# Reshaping a nanobody against the carboxyltransferase MadC

The target was MadC, the malonyl-S-ACP:biotin-protein carboxyltransferase of Malonomonas rubra.

Target sequence: AKWTELQDKSFLEATARERAVGIVDEGTFTEFCGPFDKIYSPHLPLMGEAIEYDDGLVAGVGKIGKKPIFVISQEGRFIGGSIGEVSGAKMVKTIQLASDLYEEMVSEKPDLPEEMRPAVVISFETGGVRLHEANAGLLAHAEVMDQIQNCRGRVPIISLIGSRVGCFGGMGFVAAATDVIIMSQFGRLGLTGPEVIEQEMGKDEFDASDRALVYRTTGGKHKYIIGDCNYLAADSIRSFRETTTAVLQKPMEEIETFRRIGSMEKIKEQIELVKLSVSLKPKDSMDVWAHAGNENPESLINMTLDEFLAQAKRLKA

Starting nanobody, numbered sequentially rather than by an antibody scheme: EVQLVESGGGVVQPGRSLRLSCAASGFTFSSYYMHWVRQAPGKGLEWIGYIYHSGRTFYNPSLKSLVTISRDDSTNTLYLQMNSLRAEDTAIYYCAKGTPLYEALMKGRSFDYWGKGTLVTVSS

The predicted pose of the binder on its target:
């Protein structure tokens, strides 16, 4: 589809490649290890699934204005977006290239204008680590976290969460470690998938097939109110692109202020919110929304994005 | 003037190891990606790998287990260690200076200067 048509496409329903191409300026995206570069895990044929060209991860570089934008975009249609050896390596290397480019640019021009500062955008769509490559997948998570730490103060990293599969498992920790999290109301962010929560707590406490409950506990409106995400975008590539662009116009030191407290404290906060949600009835998010000062929390569900952003009250520390 | 001079080539028996060197001058060696590329007789160029100034390397997957690239920024020297050499490794081996990363990533041009190469012949 033409780039201009992608702008109106649902972020939820878009492919990983459509999201990646649509986030950066028209005609600027160059994909690393594209569809004709095949790298195989020895375990994928044993699973009986077709080998994909990109191991379920689109990686590349483009521009927003003069700013180089390194894009990592996960494809949930490939083994649930699970992270394997090849996709993990692609993610790590893409972030490394962004920091390498920043270092080179600053060495050439010490007063690098903010408009030229490279950035990383990660569009998450994953349920977690690929079971048959678990050791390689877990190592990739640690290496990605190392690269995120290496970028701090130098290369901003923006998380986009609005895809169908959401951002679960170890990648939830990765997203929390990035500088800014942008979600749509359909985006889902959590440490565990709804089915694992249901299995641990029983269906009476948490029904994973109840999609309204899932969105109320892991979804963008709830995460925005509790401060787990920084921005809420509409479900379109255009809205994610415009929000990303606006964030990246800010100076790096301002972007750093959006980052949550260190990852361990973020994990503890998420655990406490999960415990609270388990103790509540099926309207758990709405009870939290009321506690934040929203007098009619049910009305927030059906608000347009603009109405929600204008009226919704967020939890305060 | 940028100069890259490869050395260490010659005739070597199959199964043996060989280390090639590339002496660099005319630029700030420590600031650039450096590459090894080879060309077998009658064949096209084959990229072997690169090394960044941080020491990080990346290799052609088909050669990954056979080669190691290193650099010594204090002597402006790039190295290629090749192990378990085979007849098909007979080639002219070149070192190449990477373009600035911006040019490589944003404009697709990976190399700007090459050495004259050093011939490696793997023969009984």

All structures and effects described here came from computation, not from experiment.

## CDR3 and CDR2 at the hydrophobic patch and Asp100

Round 1 combined L105I and M106T in CDR3 and was predicted to be neutral, so the starting design remained the incumbent. Leu105 had rested against target Phe32, Phe70 and Leu101. Isoleucine kept both aromatic partners and exchanged the leucine for target His43 and Val61. Met106 had reached target Val61, Lys63 and Pro68, whereas the shorter threonine only grazed Thr30 and Val61. The nanobody shifted, losing a backbone hydrogen bond to target Glu104 while CDR1 gained bonds to target Ser107 and Glu108, and these changes may have cancelled out.

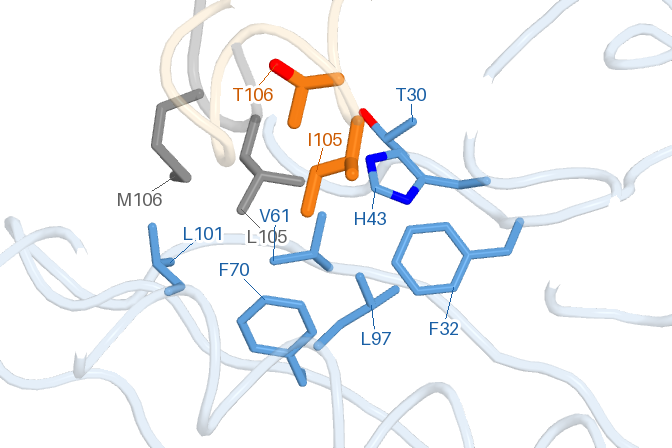
L105I and M106T near target Phe32, Val61 and Phe70, with old side chains gray, new ones orange and target residues blue. Throughout, dashed lines are the polar contacts of just the one model drawn; some don't hold up in repeat predictions, and the text doesn't count them.

Round 2 paired R56K with M106T and gave a better predicted binder, which became the incumbent. Both positions actually lost contact: Arg56 had formed a salt bridge with target Asp100, while lysine merely brushed target Gln96, and Thr106 again gave up the methionine's packing. The gains lay elsewhere, as binder Ser31 and Tyr50 hydrogen-bonded to target Ser107 and Lys93, respectively, and binder His53 met target Glu103. Smaller side chains may have let the loops settle differently, but neither replacement could be credited alone.

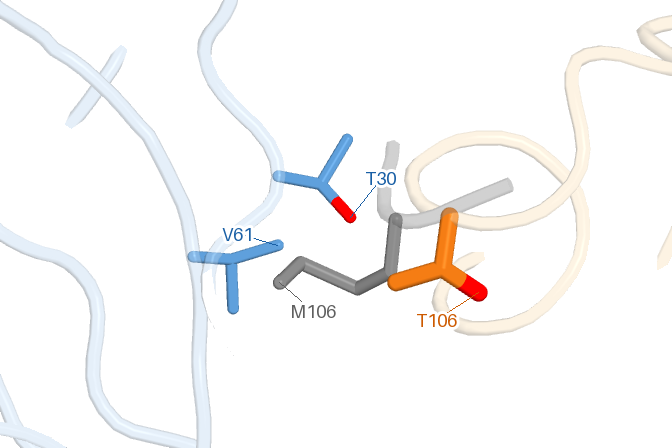
M106T beside target Thr30 and Val61, with the old binder superposed on the new pose.

Round 3 introduced Y52H, L101N and T106N, and predicted binding was far weaker. Binder Tyr52 had leaned on target Asp100, and binder Leu101 had nestled among target Leu46, Leu97, Asp100 and Leu101. The variant could not be placed reliably. Putting a polar asparagine into that leucine cluster was a plausible cause, though the other replacements may have contributed.

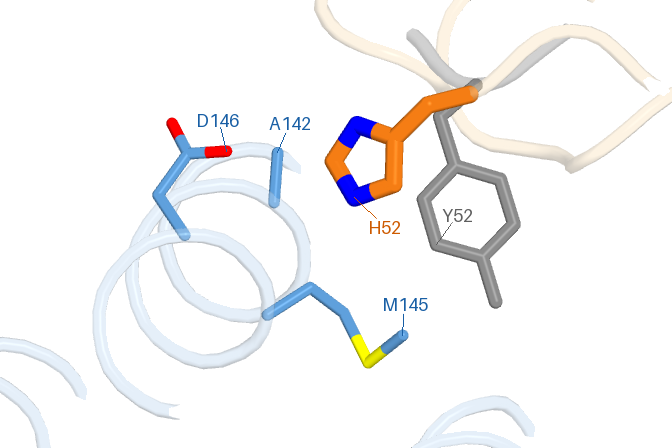
Y52H with target Ala142, Met145 and Asp146, the old binder overlaid on the new pose.

In round 4, K56R and G98A left predicted affinity essentially unchanged, and neither was kept. Arg56 lay against target Gln96 and recovered the salt bridge to Asp100, while binder position 98 had no lasting contact as either residue. Packing against target Leu46 and Gly48 was lost, perhaps offsetting the restored charge pair.

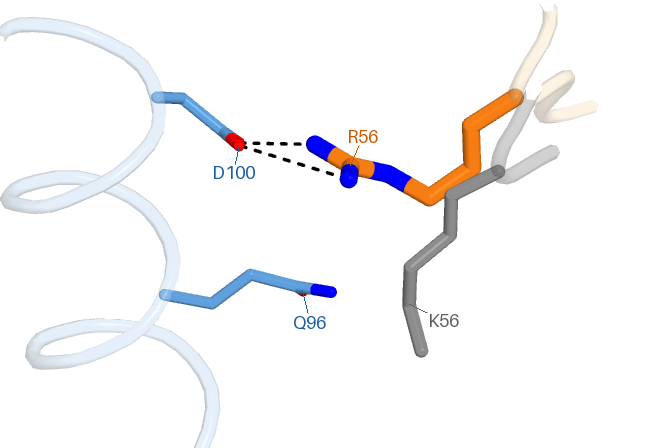
K56R beside target Gln96 and Asp100.

## CDR1 and the neighbouring loops

Round 5 tested S31G alone, and predicted affinity was higher, so Gly31 was carried forward. The serine had hydrogen-bonded to target Ser107 and Glu108, whereas glycine only skimmed Glu104 and Ser107. Next door, however, binder Tyr32 now packed against target Glu104 and Glu108. Removing the side chain probably gave the loop room or flexibility to seat that ring, which seemed to matter more than the serine's hydrogen bonds.

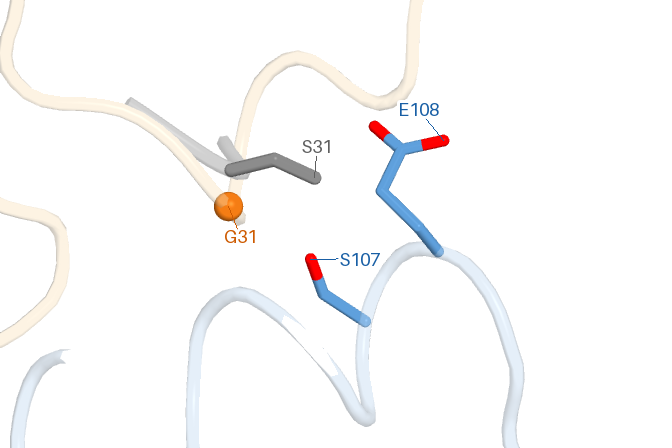
S31G beside target Ser107 and Glu108.

Round 6, with Y50S, T99R and G108Y, produced a much poorer predicted binder. In the incumbent, Tyr50 had packed against target Pro42, Thr99 had lightly touched target Glu104, and Gly108 had made no consistent contact. No trustworthy pose emerged to explain the result. Losing an aromatic contact and crowding CDR3 with two large side chains were both possible causes.

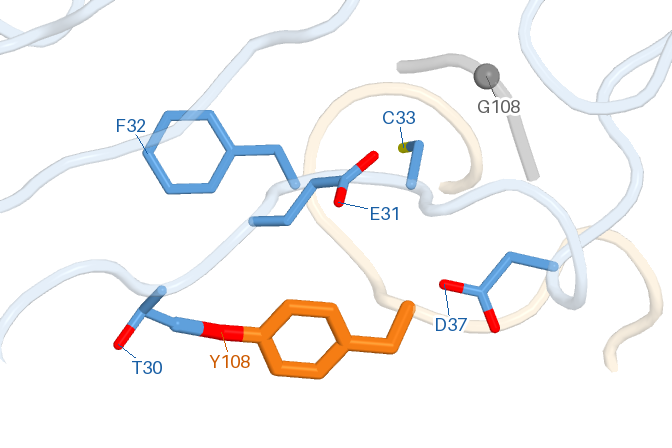
G108Y near target Thr30 to Cys33 and Asp37, with the old binder superposed on the new pose.

Round 7 brought together G31S, H53Y and K56R and was predicted to be strongly deleterious. All three original residues had sat lightly on the target helix, with binder His53 just reaching target Glu103. The new binding mode was too uncertain to interpret. Because Ser31 and Arg56 had coexisted in the starting design, suspicion fell on the bulkier Tyr53, although it was never tested alone.

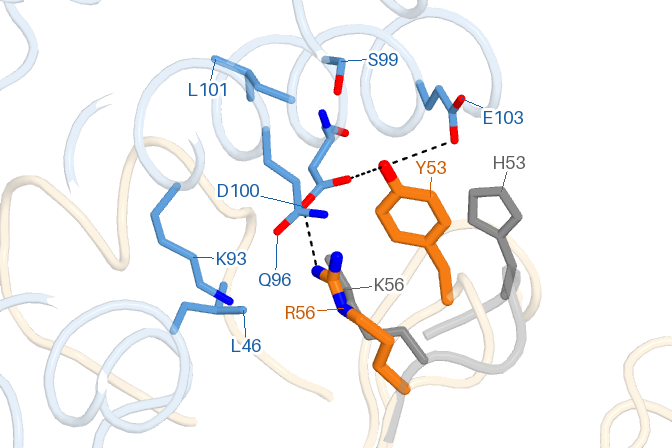
H53Y and K56R with target residues including Gln96, Asp100 and Glu103.

Round 8 combined G31S and K56R with R109L, and predicted binding was probably weaker, leaving the incumbent in place. Ser31 touched target Glu108, Arg56 bridged to target Asp100, and Leu109 found target Pro45 and Leu46 where the arginine had lacked a regular partner. Yet the nanobody moved, and its Tyr32 came off target Glu104 while its Tyr33 lost a hydrogen bond to target Asp100. The new contacts apparently did not repay the disturbance to CDR1.

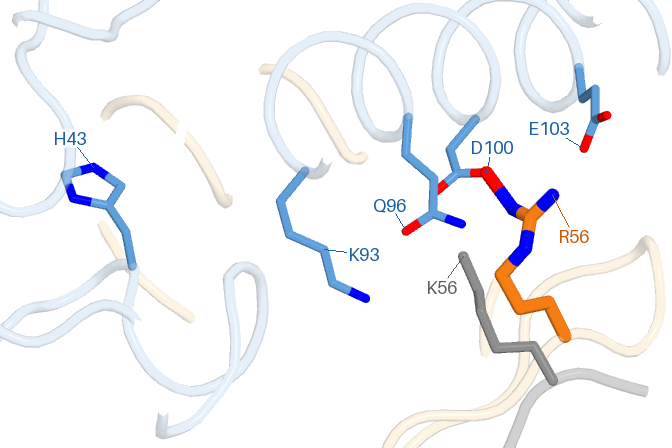
K56R among target His43, Lys93, Gln96, Asp100 and Glu103.

In round 9, K56R with K107E was predicted to be beneficial, and both entered the incumbent. Where lysine had hardly reached target Gln96, arginine packed against it, hydrogen-bonded to it and formed the salt bridge to Asp100, as suits a broad guanidinium group with several donors. Binder position 107 made no persistent contact before or after, so any effect of its charge reversal was presumably indirect. Since Arg56 had brought no net gain in round 4, the benefit could be assigned only to the pair.

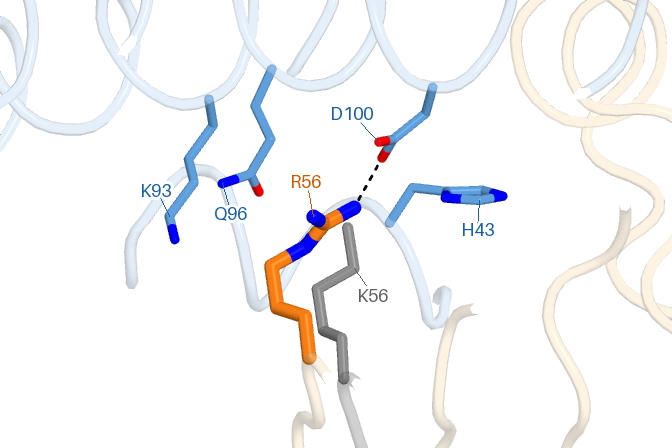
K56R among target His43, Lys93, Gln96 and Asp100.

## The aromatic residues along the acidic helix

Round 10 made the replacements G31S, Y32W and E107K, and predicted affinity was far lower. Trp32 still covered target Glu104 and Glu108 but lacked the tyrosine's hydrogen bond to Glu108. Ser31 only grazed target Ser107, and binder Lys107 had no stable partner. Hydrogen bonds from binder Tyr33 to target Asp100 and from binder Arg56 to target Gln96 also disappeared. The larger ring may have upset the polar fit along the helix, though the two reversions clouded that reading.

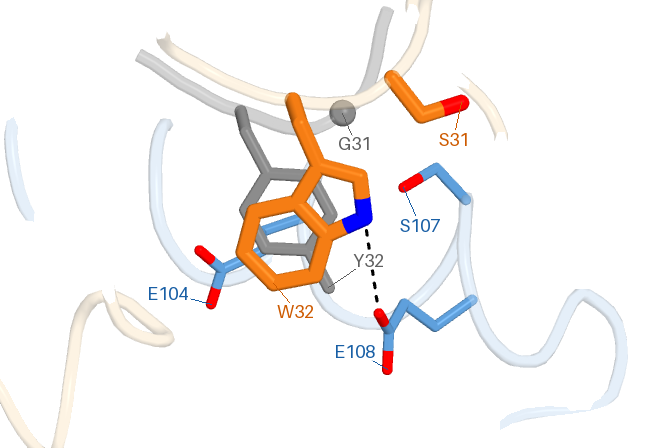
Y32W and G31S beside target Glu104, Ser107 and Glu108.

Round 11 combined G31S and E107K with Y33W, giving a poorer predicted binder. Tyr33 had both packed against and hydrogen-bonded to target Asp100, whereas tryptophan lay on target Leu46. The pose changed, and binder Tyr32 and Tyr52 lost their hydrogen bonds to target Glu108 and the Asp100 backbone, respectively. Ser31 regained its bonds to target Ser107 and Glu108, but these seemed a poor substitute for those made by the tyrosines.

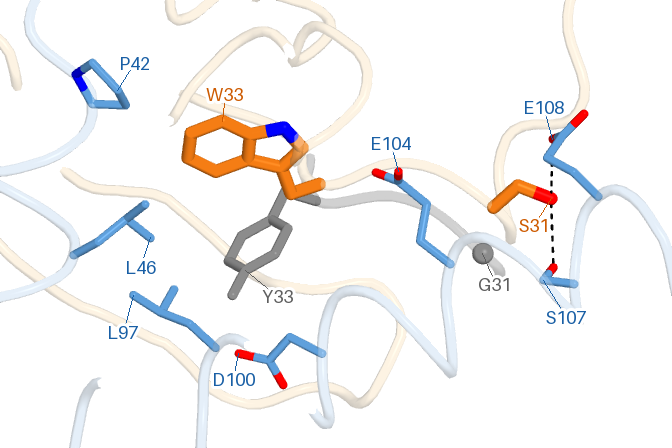
G31S and Y33W with target residues including Leu46, Asp100, Ser107 and Glu108.

Round 12, comprising G31S, H53K and E107K, probably lowered predicted affinity. Lys53 traded the histidine's faint contact with target Glu103 for a hydrogen bond to target Ser107, forming no salt bridge despite the nearby acids. Ser31 made only glancing contacts. As the nanobody shifted, its Tyr32 lost its packing against target Glu104 and Glu108, which may have outweighed the new bond.

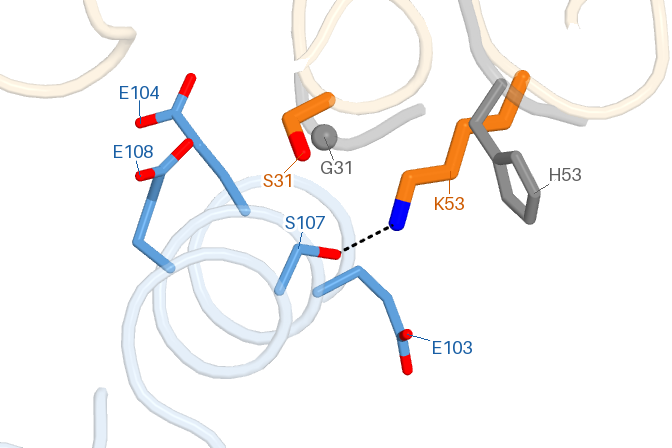
G31S and H53K near target Glu103, Glu104, Ser107 and Glu108.

## The N-terminal side of CDR3

Round 13 tested P100R alone, and predicted binding was much weaker. Proline had scarcely touched target Glu104, while arginine formed salt bridges with both Glu104 and Glu108. Those glutamates had been the partners of binder Tyr32, which lost its packing on both and its hydrogen bond. Arginine appeared to displace the tyrosine, and removing proline may also have loosened CDR3. New packing against target Pro45 and Leu46 did not compensate.

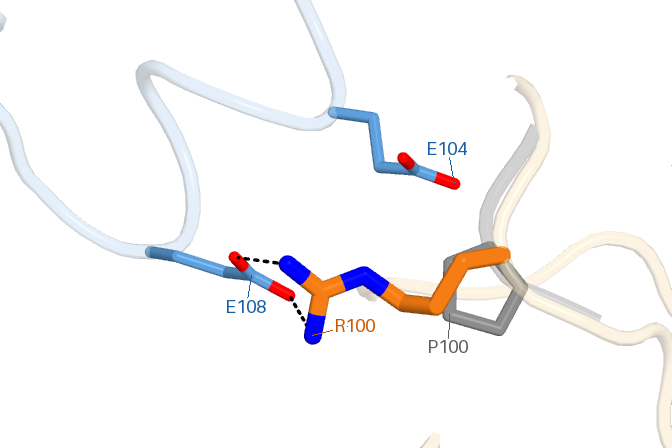
P100R beside target Glu104 and Glu108.

Round 14 combined G31S, K97T and E107K and was predicted to be highly deleterious. Binder Lys97 and Glu107 had made no sustained contact with the target, and the variant had no dependable pose, so contacts did not explain the loss. The same two reversions had accompanied milder outcomes in rounds 11 and 12, hinting that Lys97 helped support the shape of CDR3.

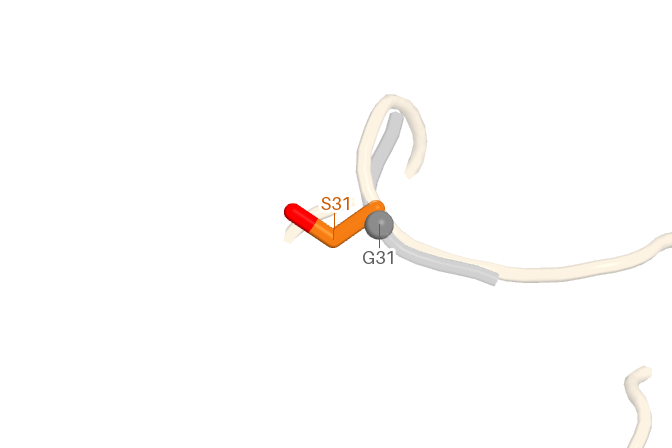
G31S with the old binder overlaid on the new pose and no target residue near enough to draw.

## The interface as a whole

The best design was the incumbent from round 9, which differed from the start by S31G, M106T and K107E, position 56 having returned to arginine. It was a far better predicted binder than the starting nanobody, with moderate confidence in its modelled interface.

Final sequence: EVQLVESGGGVVQPGRSLRLSCAASGFTFSGYYMHWVRQAPGKGLEWIGYIYHSGRTFYNPSLKSLVTISRDDSTNTLYLQMNSLRAEDTAIYYCAKGTPLYEALTEGRSFDYWGKGTLVTVSS

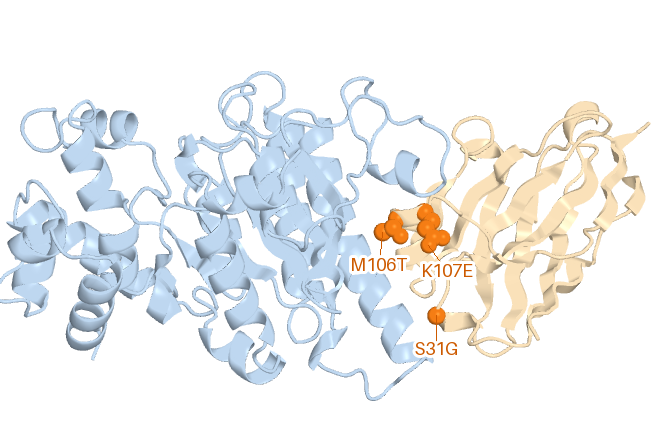
The final complex, with the target pale blue, the binder pale orange and side chains that differ from the start as orange spheres.

The predictions favored hydrophobic CDR3 side chains over the target's nonpolar patch: binder Leu101 against target Leu97 and Leu101, binder Tyr102 against target Val61 and Pro68, and binder Leu105 against target Phe32 and Phe70. A small threonine sufficed at binder position 106. Nearby, the binder's His35, Trp47 and Tyr50 rings gathered around target Pro42.

Along the acidic helix, they favored tyrosines that both packed and hydrogen-bonded, with binder Tyr32 at target Glu104 and Glu108, and binder Tyr33 and Tyr52 at target Asp100. Glycine was preferred to serine at binder position 31, and binder Arg56, spanning target Gln96 and Asp100, fared best alongside binder Glu107.

They disfavored arginine in place of binder Pro100. On the less direct evidence of combined replacements, they also argued against tryptophan at binder positions 32 or 33, tyrosine at 53, asparagine at 101 and threonine at 97. Above all, a new salt bridge or hydrogen bond did not improve predicted binding when it came at the expense of the CDR1 tyrosines.